The binder, an antibody Fv, covered a mostly helical surface of the antibiotic biosynthesis monooxygenase from Fimbriiglobus ruber and reached into a hydrophobic pocket between helices and strands.

Target sequence: MFVSGITATAEDGSIVGQGDPDAKATQALKNIEVDRHLDSHACHAEVIRYKIAEGWEPAFEDAYRQAQTYLAKLPHCLGYELTRCLKESNRYVLLIRWESVDGHMKGFRGSPAFQPFVALIAPFFKQIEEMEHYEPTGIELTKAA

Starting Fv: VH: EVQLVESGGGLIQPGGSLRLSCAASGFTLSKYYMSWVRQAPGKGLEWVSVIYTNGLTDYADSVKGRFTISRDNSKNTLYLQMSSLRAEDTAVYYCARYDETPIAYWGQGTMVTVSS VL: DIQMTQSPFTLSASVGDRVTITCRASQSFFSILNWYQQKPGKAPKLLIYAASNLQSGVPSRFSGSESGTDFTLTISSLQPEDFATYYCQQLDGSDNTFGQGTKVEIK

Nothing was measured experimentally: all structures and outcomes were computed. Binder residues carry HC (heavy chain) or LC (light chain) and are numbered sequentially along each chain. Unprefixed residues belong to the target. Each design was built on the best so far, called the template.

## Design 1

LC G93I, in CDR-L3, was predicted to stabilize the complex. Glycine had only grazed Phe125, whereas isoleucine packed against Phe125, Ile128 and Met131. The branched side chain probably buried hydrophobic surface that glycine had left uncovered. This design became the template.

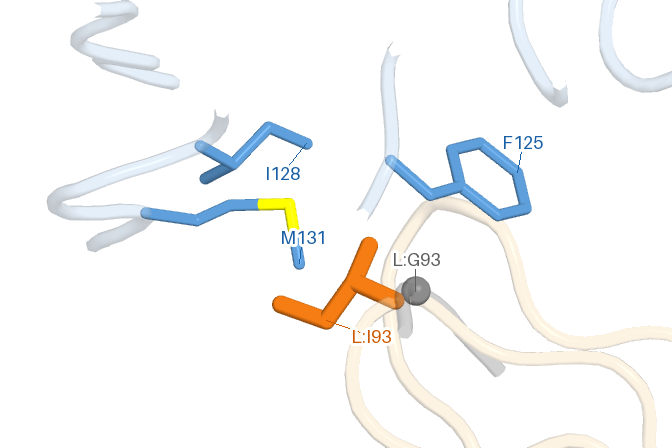
LC G93I, with the old residue in gray, the new one in orange, and target Phe125, Ile128 and Met131 in blue. Only one of the repeated predictions is pictured each time, with dashes for its possible hydrogen bonds; the text counts only contacts that most of the models share.

## Design 2

Predicted affinity rose with HC L56I and LC D95G, and both were carried forward. In CDR-H2, isoleucine kept leucine's contacts with Trp56, Pro123 and Phe124. In CDR-L3, glycine brushed Lys126, where aspartate had made no steady contact. The pose shifted, and LC Glu66 lost its salt bridge to Arg109, so the contacts did not explain the gain.

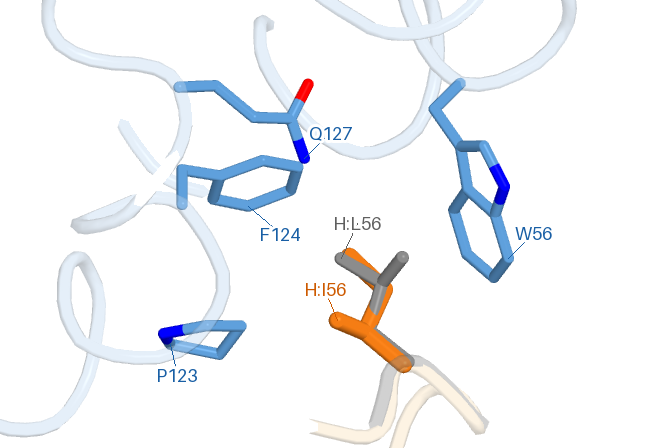
HC L56I beside target Trp56, Pro123, Phe124 and Gln127.

## Design 3

HC Y33F/Y52F/T101P with LC F29W came out far behind in the prediction. No reliable pose emerged, leaving the new contacts unknown. The mutations removed the hydroxyls of HC Tyr33 and HC Thr101, residues that had hydrogen-bonded to the Ala119 backbone and Gln115, respectively. They also enlarged LC Phe29, which sat deep in the pocket. Crowding or lost bonds may have contributed.

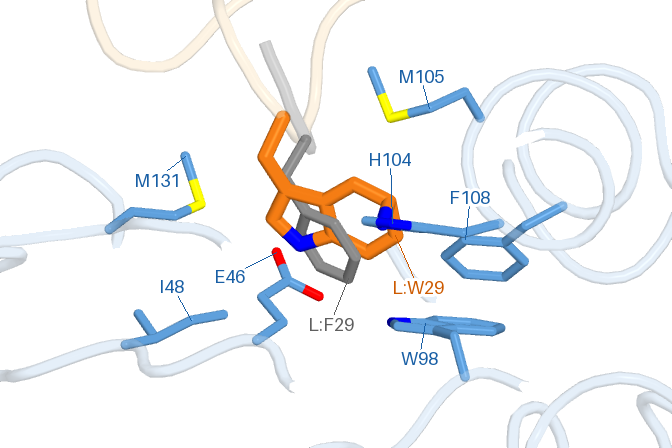
LC F29W with target Glu46, Ile48, Trp98, His104 and Phe108.

## Design 4

LC S31L/D92I was predicted to be severely damaging. In CDR-L1, LC Ser31 had made a backbone hydrogen bond to Arg109, but leucine merely skimmed Arg109 and Phe114. LC position 92 stayed in marginal contact with Phe125. The pose moved, and LC Phe29 lost Ile96 and Trp98. Neither new hydrophobic side chain appeared to find enough packing to compensate.

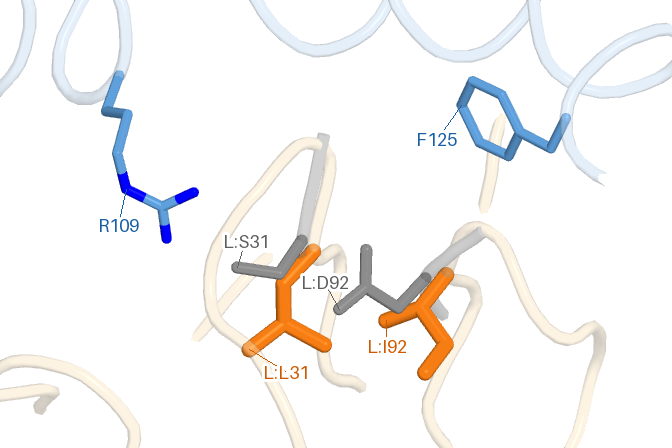
LC S31L/D92I with target Arg109 and Phe125.

## Design 5

The design carrying HC Y52F and LC F29V/F30L/Y49R was expected to be a much weaker binder. The two CDR-L1 phenylalanines had filled the pocket. In the shifted pose, LC Val29 scarcely reached Arg109 and LC Leu30 retained only Met131. LC Arg49 lost most contact with Gln115, while HC Phe52 preserved the packing on Ala122 and Pro123. Emptying the pocket was the likeliest cause, though no mutation was isolated.

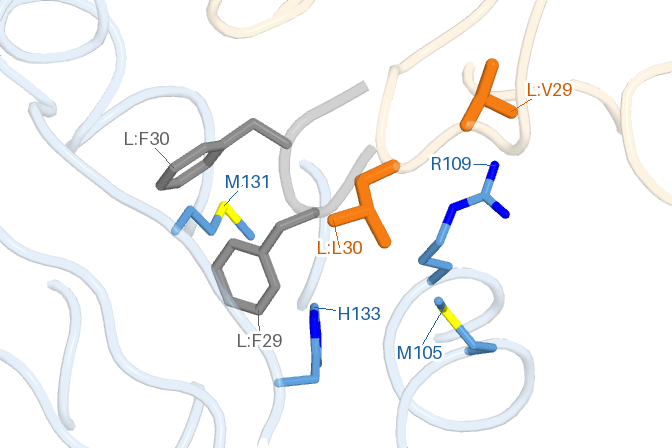
LC F29V/F30L near target Met105, Arg109, Met131 and His133, with the old binder laid onto the new pose.

## Design 6

HC Y33N, in CDR-H1, left predicted affinity about level and was not kept. Asparagine lost tyrosine's hydrogen bond to the Ala119 backbone and its packing against Ala119 and Pro123. New contacts, from HC Asn54 to Pro123 and LC Gln27 to Arg109, may have compensated, or the tyrosine may have contributed little.

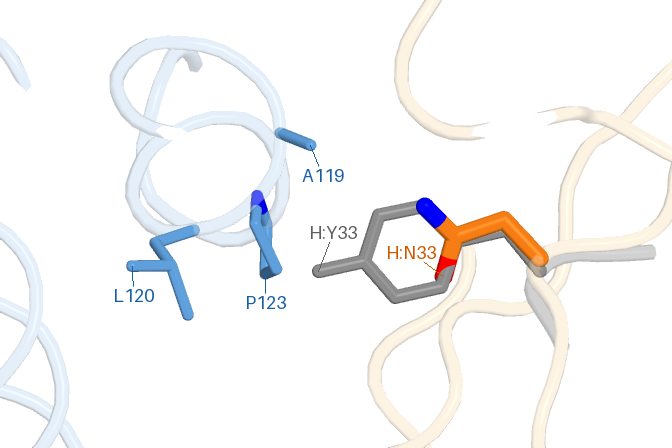
HC Y33N beside target Ala119, Leu120 and Pro123.

## Design 7

HC K31S/N54M/P102A with LC F29D came out ahead in the prediction and became the template. In CDR-H2, HC Asn54 had packed only against Trp56, while methionine also reached Pro123 and Phe124, a plausible match of flexible hydrocarbon to nonpolar rings. HC position 31 still made no steady contact, and HC position 102 still only grazed Gln115.

LC Asp29 gave up most of phenylalanine's pocket contacts, keeping Glu46 and Met131. It gained a hydrogen bond to His133, although its charge lay close to the equally negative Glu46. Elsewhere, LC Phe30 gained Val118, HC Glu100 hydrogen-bonded to Gln115, and the LC Glu66 salt bridge returned. No single mutation could be credited.

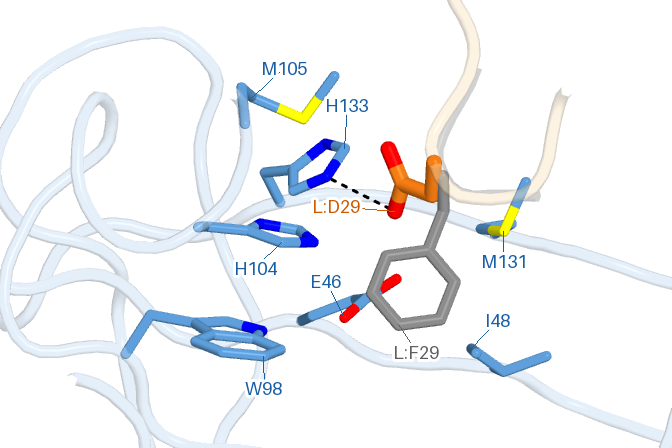
LC F29D among target Glu46, Ile48, Trp98, His104, Met131 and His133.

## Design 8

HC I56A/A102V with LC Q27Y/I32R was predicted to destabilize the complex. HC Ala56 kept Trp56 but lost Phe124, and HC Val102 remained peripheral. In CDR-L1, LC Tyr27 added hydrogen bonds to Arg109 and the Met105 backbone. LC Arg32 bonded to the Arg109 backbone, but gave up isoleucine's contact with Val118 and brought two positive charges together. Repulsion and lost packing may have outweighed the new bonds.

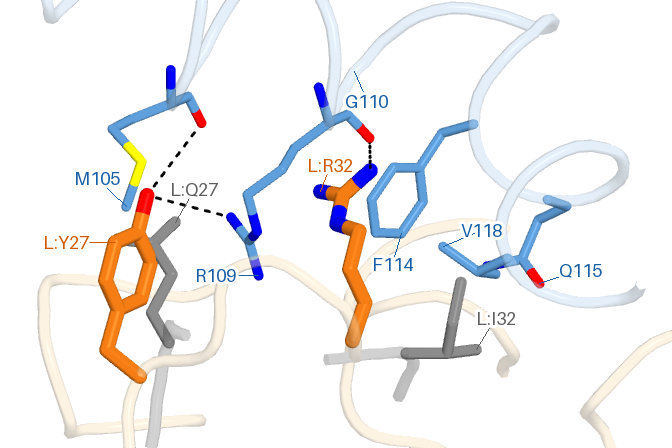
LC Q27Y/I32R with target Met105, Arg109, Phe114 and Val118.

## Design 9

Predicted affinity fell with HC Y33L/E100D. Leucine made none of tyrosine's contacts. In CDR-H3, the shorter aspartate still lay against Gln115 and Pro116, but lost Ala119 and the hydrogen bond to Gln115. HC Thr101 lost its bond to Gln115 too. Since removing the tyrosine had been tolerated in design 6, the aspartate or the combination seemed the likelier cause.

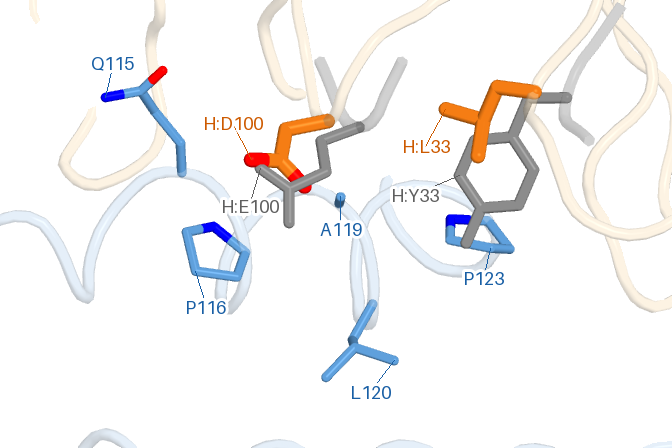
HC Y33L/E100D along target Gln115, Pro116, Ala119 and Pro123.

## Design 10

With LC F30V/D92Y, predicted affinity dropped steeply. LC Phe30 had nestled among Ile48, Phe117, Val118, Ile121, Phe125, Ile128 and Met131. Valine made only glancing contact with Arg109, LC Tyr92 found no steady partner, and the pose shifted. As in design 5, the result suggested that a smaller aliphatic side chain could not replace this ring, although another mutation accompanied it.

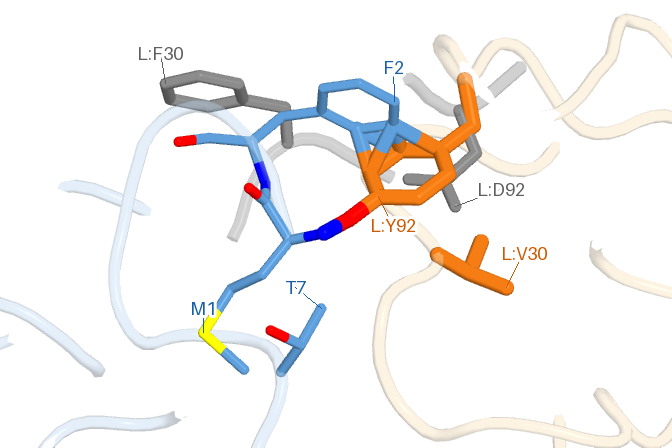
LC F30V/D92Y with target Met1, Phe2 and Thr7, the old binder overlaid on the new pose.

## Design 11

HC Y33F/I56V with LC D29L/S31D was expected to give a weaker binder. HC Phe33 kept tyrosine's packing without its hydrogen bond, and HC Val56 traded Phe124 for Pro123. LC Leu29 reached Trp98, His104, Phe108 and Phe117 but lost the His133 bond. LC Asp31 held Arg109 through its backbone alone. The added hydrophobic contact apparently failed to offset the lost hydrogen bonds.

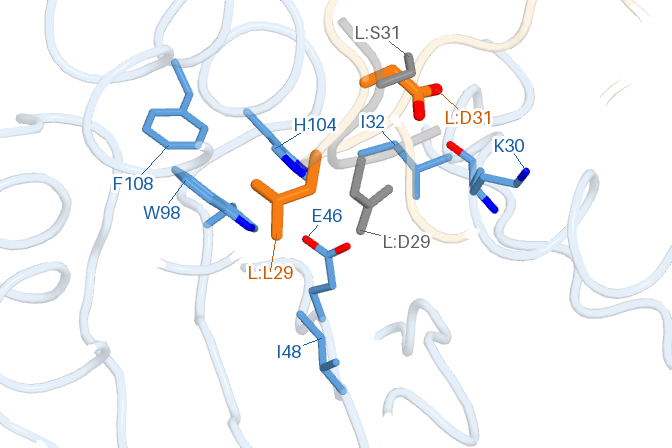
LC D29L/S31D with target Glu46, Trp98, His104 and Phe108, the old binder overlaid on the new pose.

## Design 12

The reversion HC I56L was predicted to be tolerated, without displacing the template. Leucine retained Trp56 and Phe124 and added Pro123, while CDR-H3 lost its hydrogen bonds to Gln115. Either isomer seemed to suit this nonpolar patch.

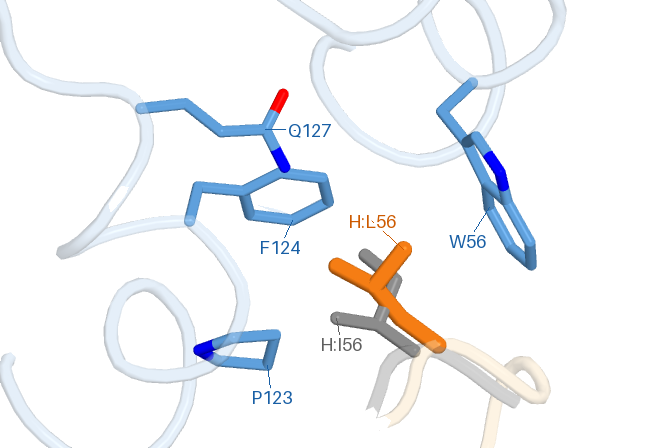
HC I56L beside target Trp56, Pro123, Phe124 and Gln127.

## Design 13

LC S31N/Y49P came out about even in the prediction and was not adopted. Asparagine reproduced serine's backbone and side-chain hydrogen bonds to Arg109, as a small polar substitute might. In the framework, proline lost most of tyrosine's contact with Gln115, at little apparent cost.

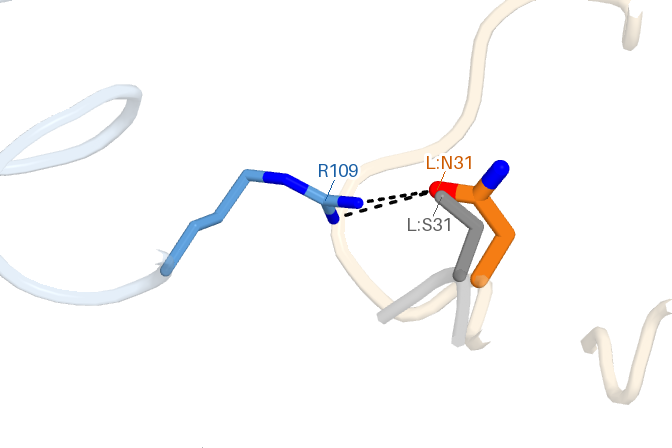
LC S31N next to target Arg109.

## Design 14

HC T101V with LC D92N had little predicted effect, so the template stayed. Valine, similar in shape to threonine, preserved packing against Gln115, Val118 and Ala119 without the hydrogen bond. LC Asn92, like aspartate, hardly met Phe125. Shape may have mattered more than the hydroxyl at HC position 101.

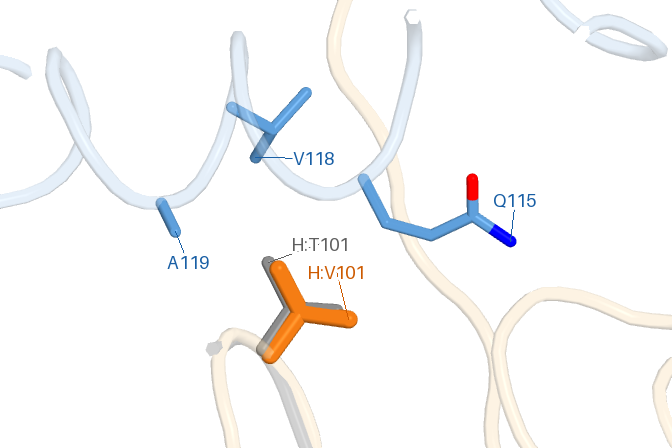
HC T101V against target Gln115, Val118 and Ala119.

## Design 15

Predicted affinity held roughly steady with HC Y33P/E100T and LC S28G/Y49V, which were not retained. HC Pro33 lost tyrosine's contacts, HC Thr100 kept only packing against Gln115, and LC Val49 barely reached that residue. LC Gly28 preserved the backbone hydrogen bond to Arg109, which needed no side chain. LC Ile32 gained contact with Gln115, perhaps offsetting some losses.

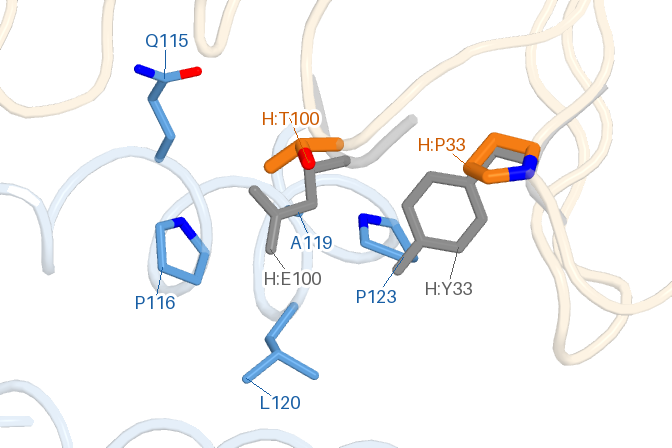
HC Y33P/E100T along target Gln115, Pro116, Ala119 and Pro123.

## The resulting binder

Design 7 was the best overall and was expected to be a much stronger binder than the starting Fv, with a confidently modelled interface. It carried HC K31S/N54M/L56I/P102A and LC F29D/G93I/D95G.

Final Fv: VH: EVQLVESGGGLIQPGGSLRLSCAASGFTLSSYYMSWVRQAPGKGLEWVSVIYTMGITDYADSVKGRFTISRDNSKNTLYLQMSSLRAEDTAVYYCARYDETAIAYWGQGTMVTVSS VL: DIQMTQSPFTLSASVGDRVTITCRASQSDFSILNWYQQKPGKAPKLLIYAASNLQSGVPSRFSGSESGTDFTLTISSLQPEDFATYYCQQLDISGNTFGQGTKVEIK

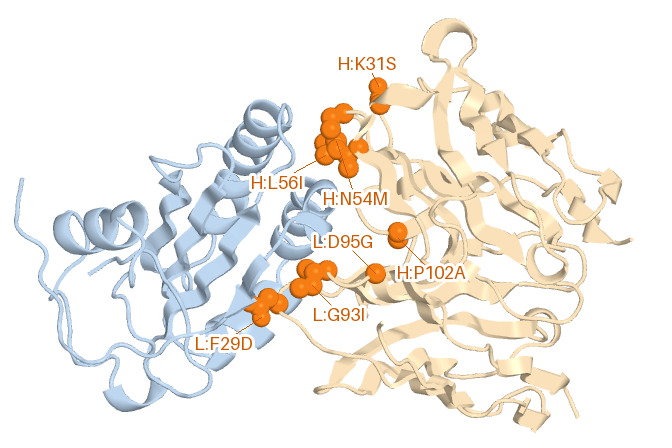
The final complex, with the target in pale blue, the binder in pale orange and side chains that differ from the start as orange spheres.

## What the predictions favored

The predictions favored phenylalanine at LC position 30 in the pocket, with isoleucine at LC position 93 covering Phe125, Ile128 and Met131. The latter was the only gain traced to a single mutation. LC position 29 did not have to be aromatic, since the best design placed aspartate there, bonded to His133.

The Trp56, Pro123 and Phe124 patch appeared to suit sizeable nonpolar side chains: methionine at HC position 54 and isoleucine or leucine at HC position 56. Arg109 was best matched by serine or asparagine at LC position 31. HC positions 33 and 101 and LC position 49 each accepted some substitutions.

Changes to avoid, all inferred from combined mutations, were shrinking LC Phe30, placing leucine or aspartate at LC position 31, putting arginine beside Arg109, cutting HC position 56 to alanine, and pairing HC Y33L with HC E100D.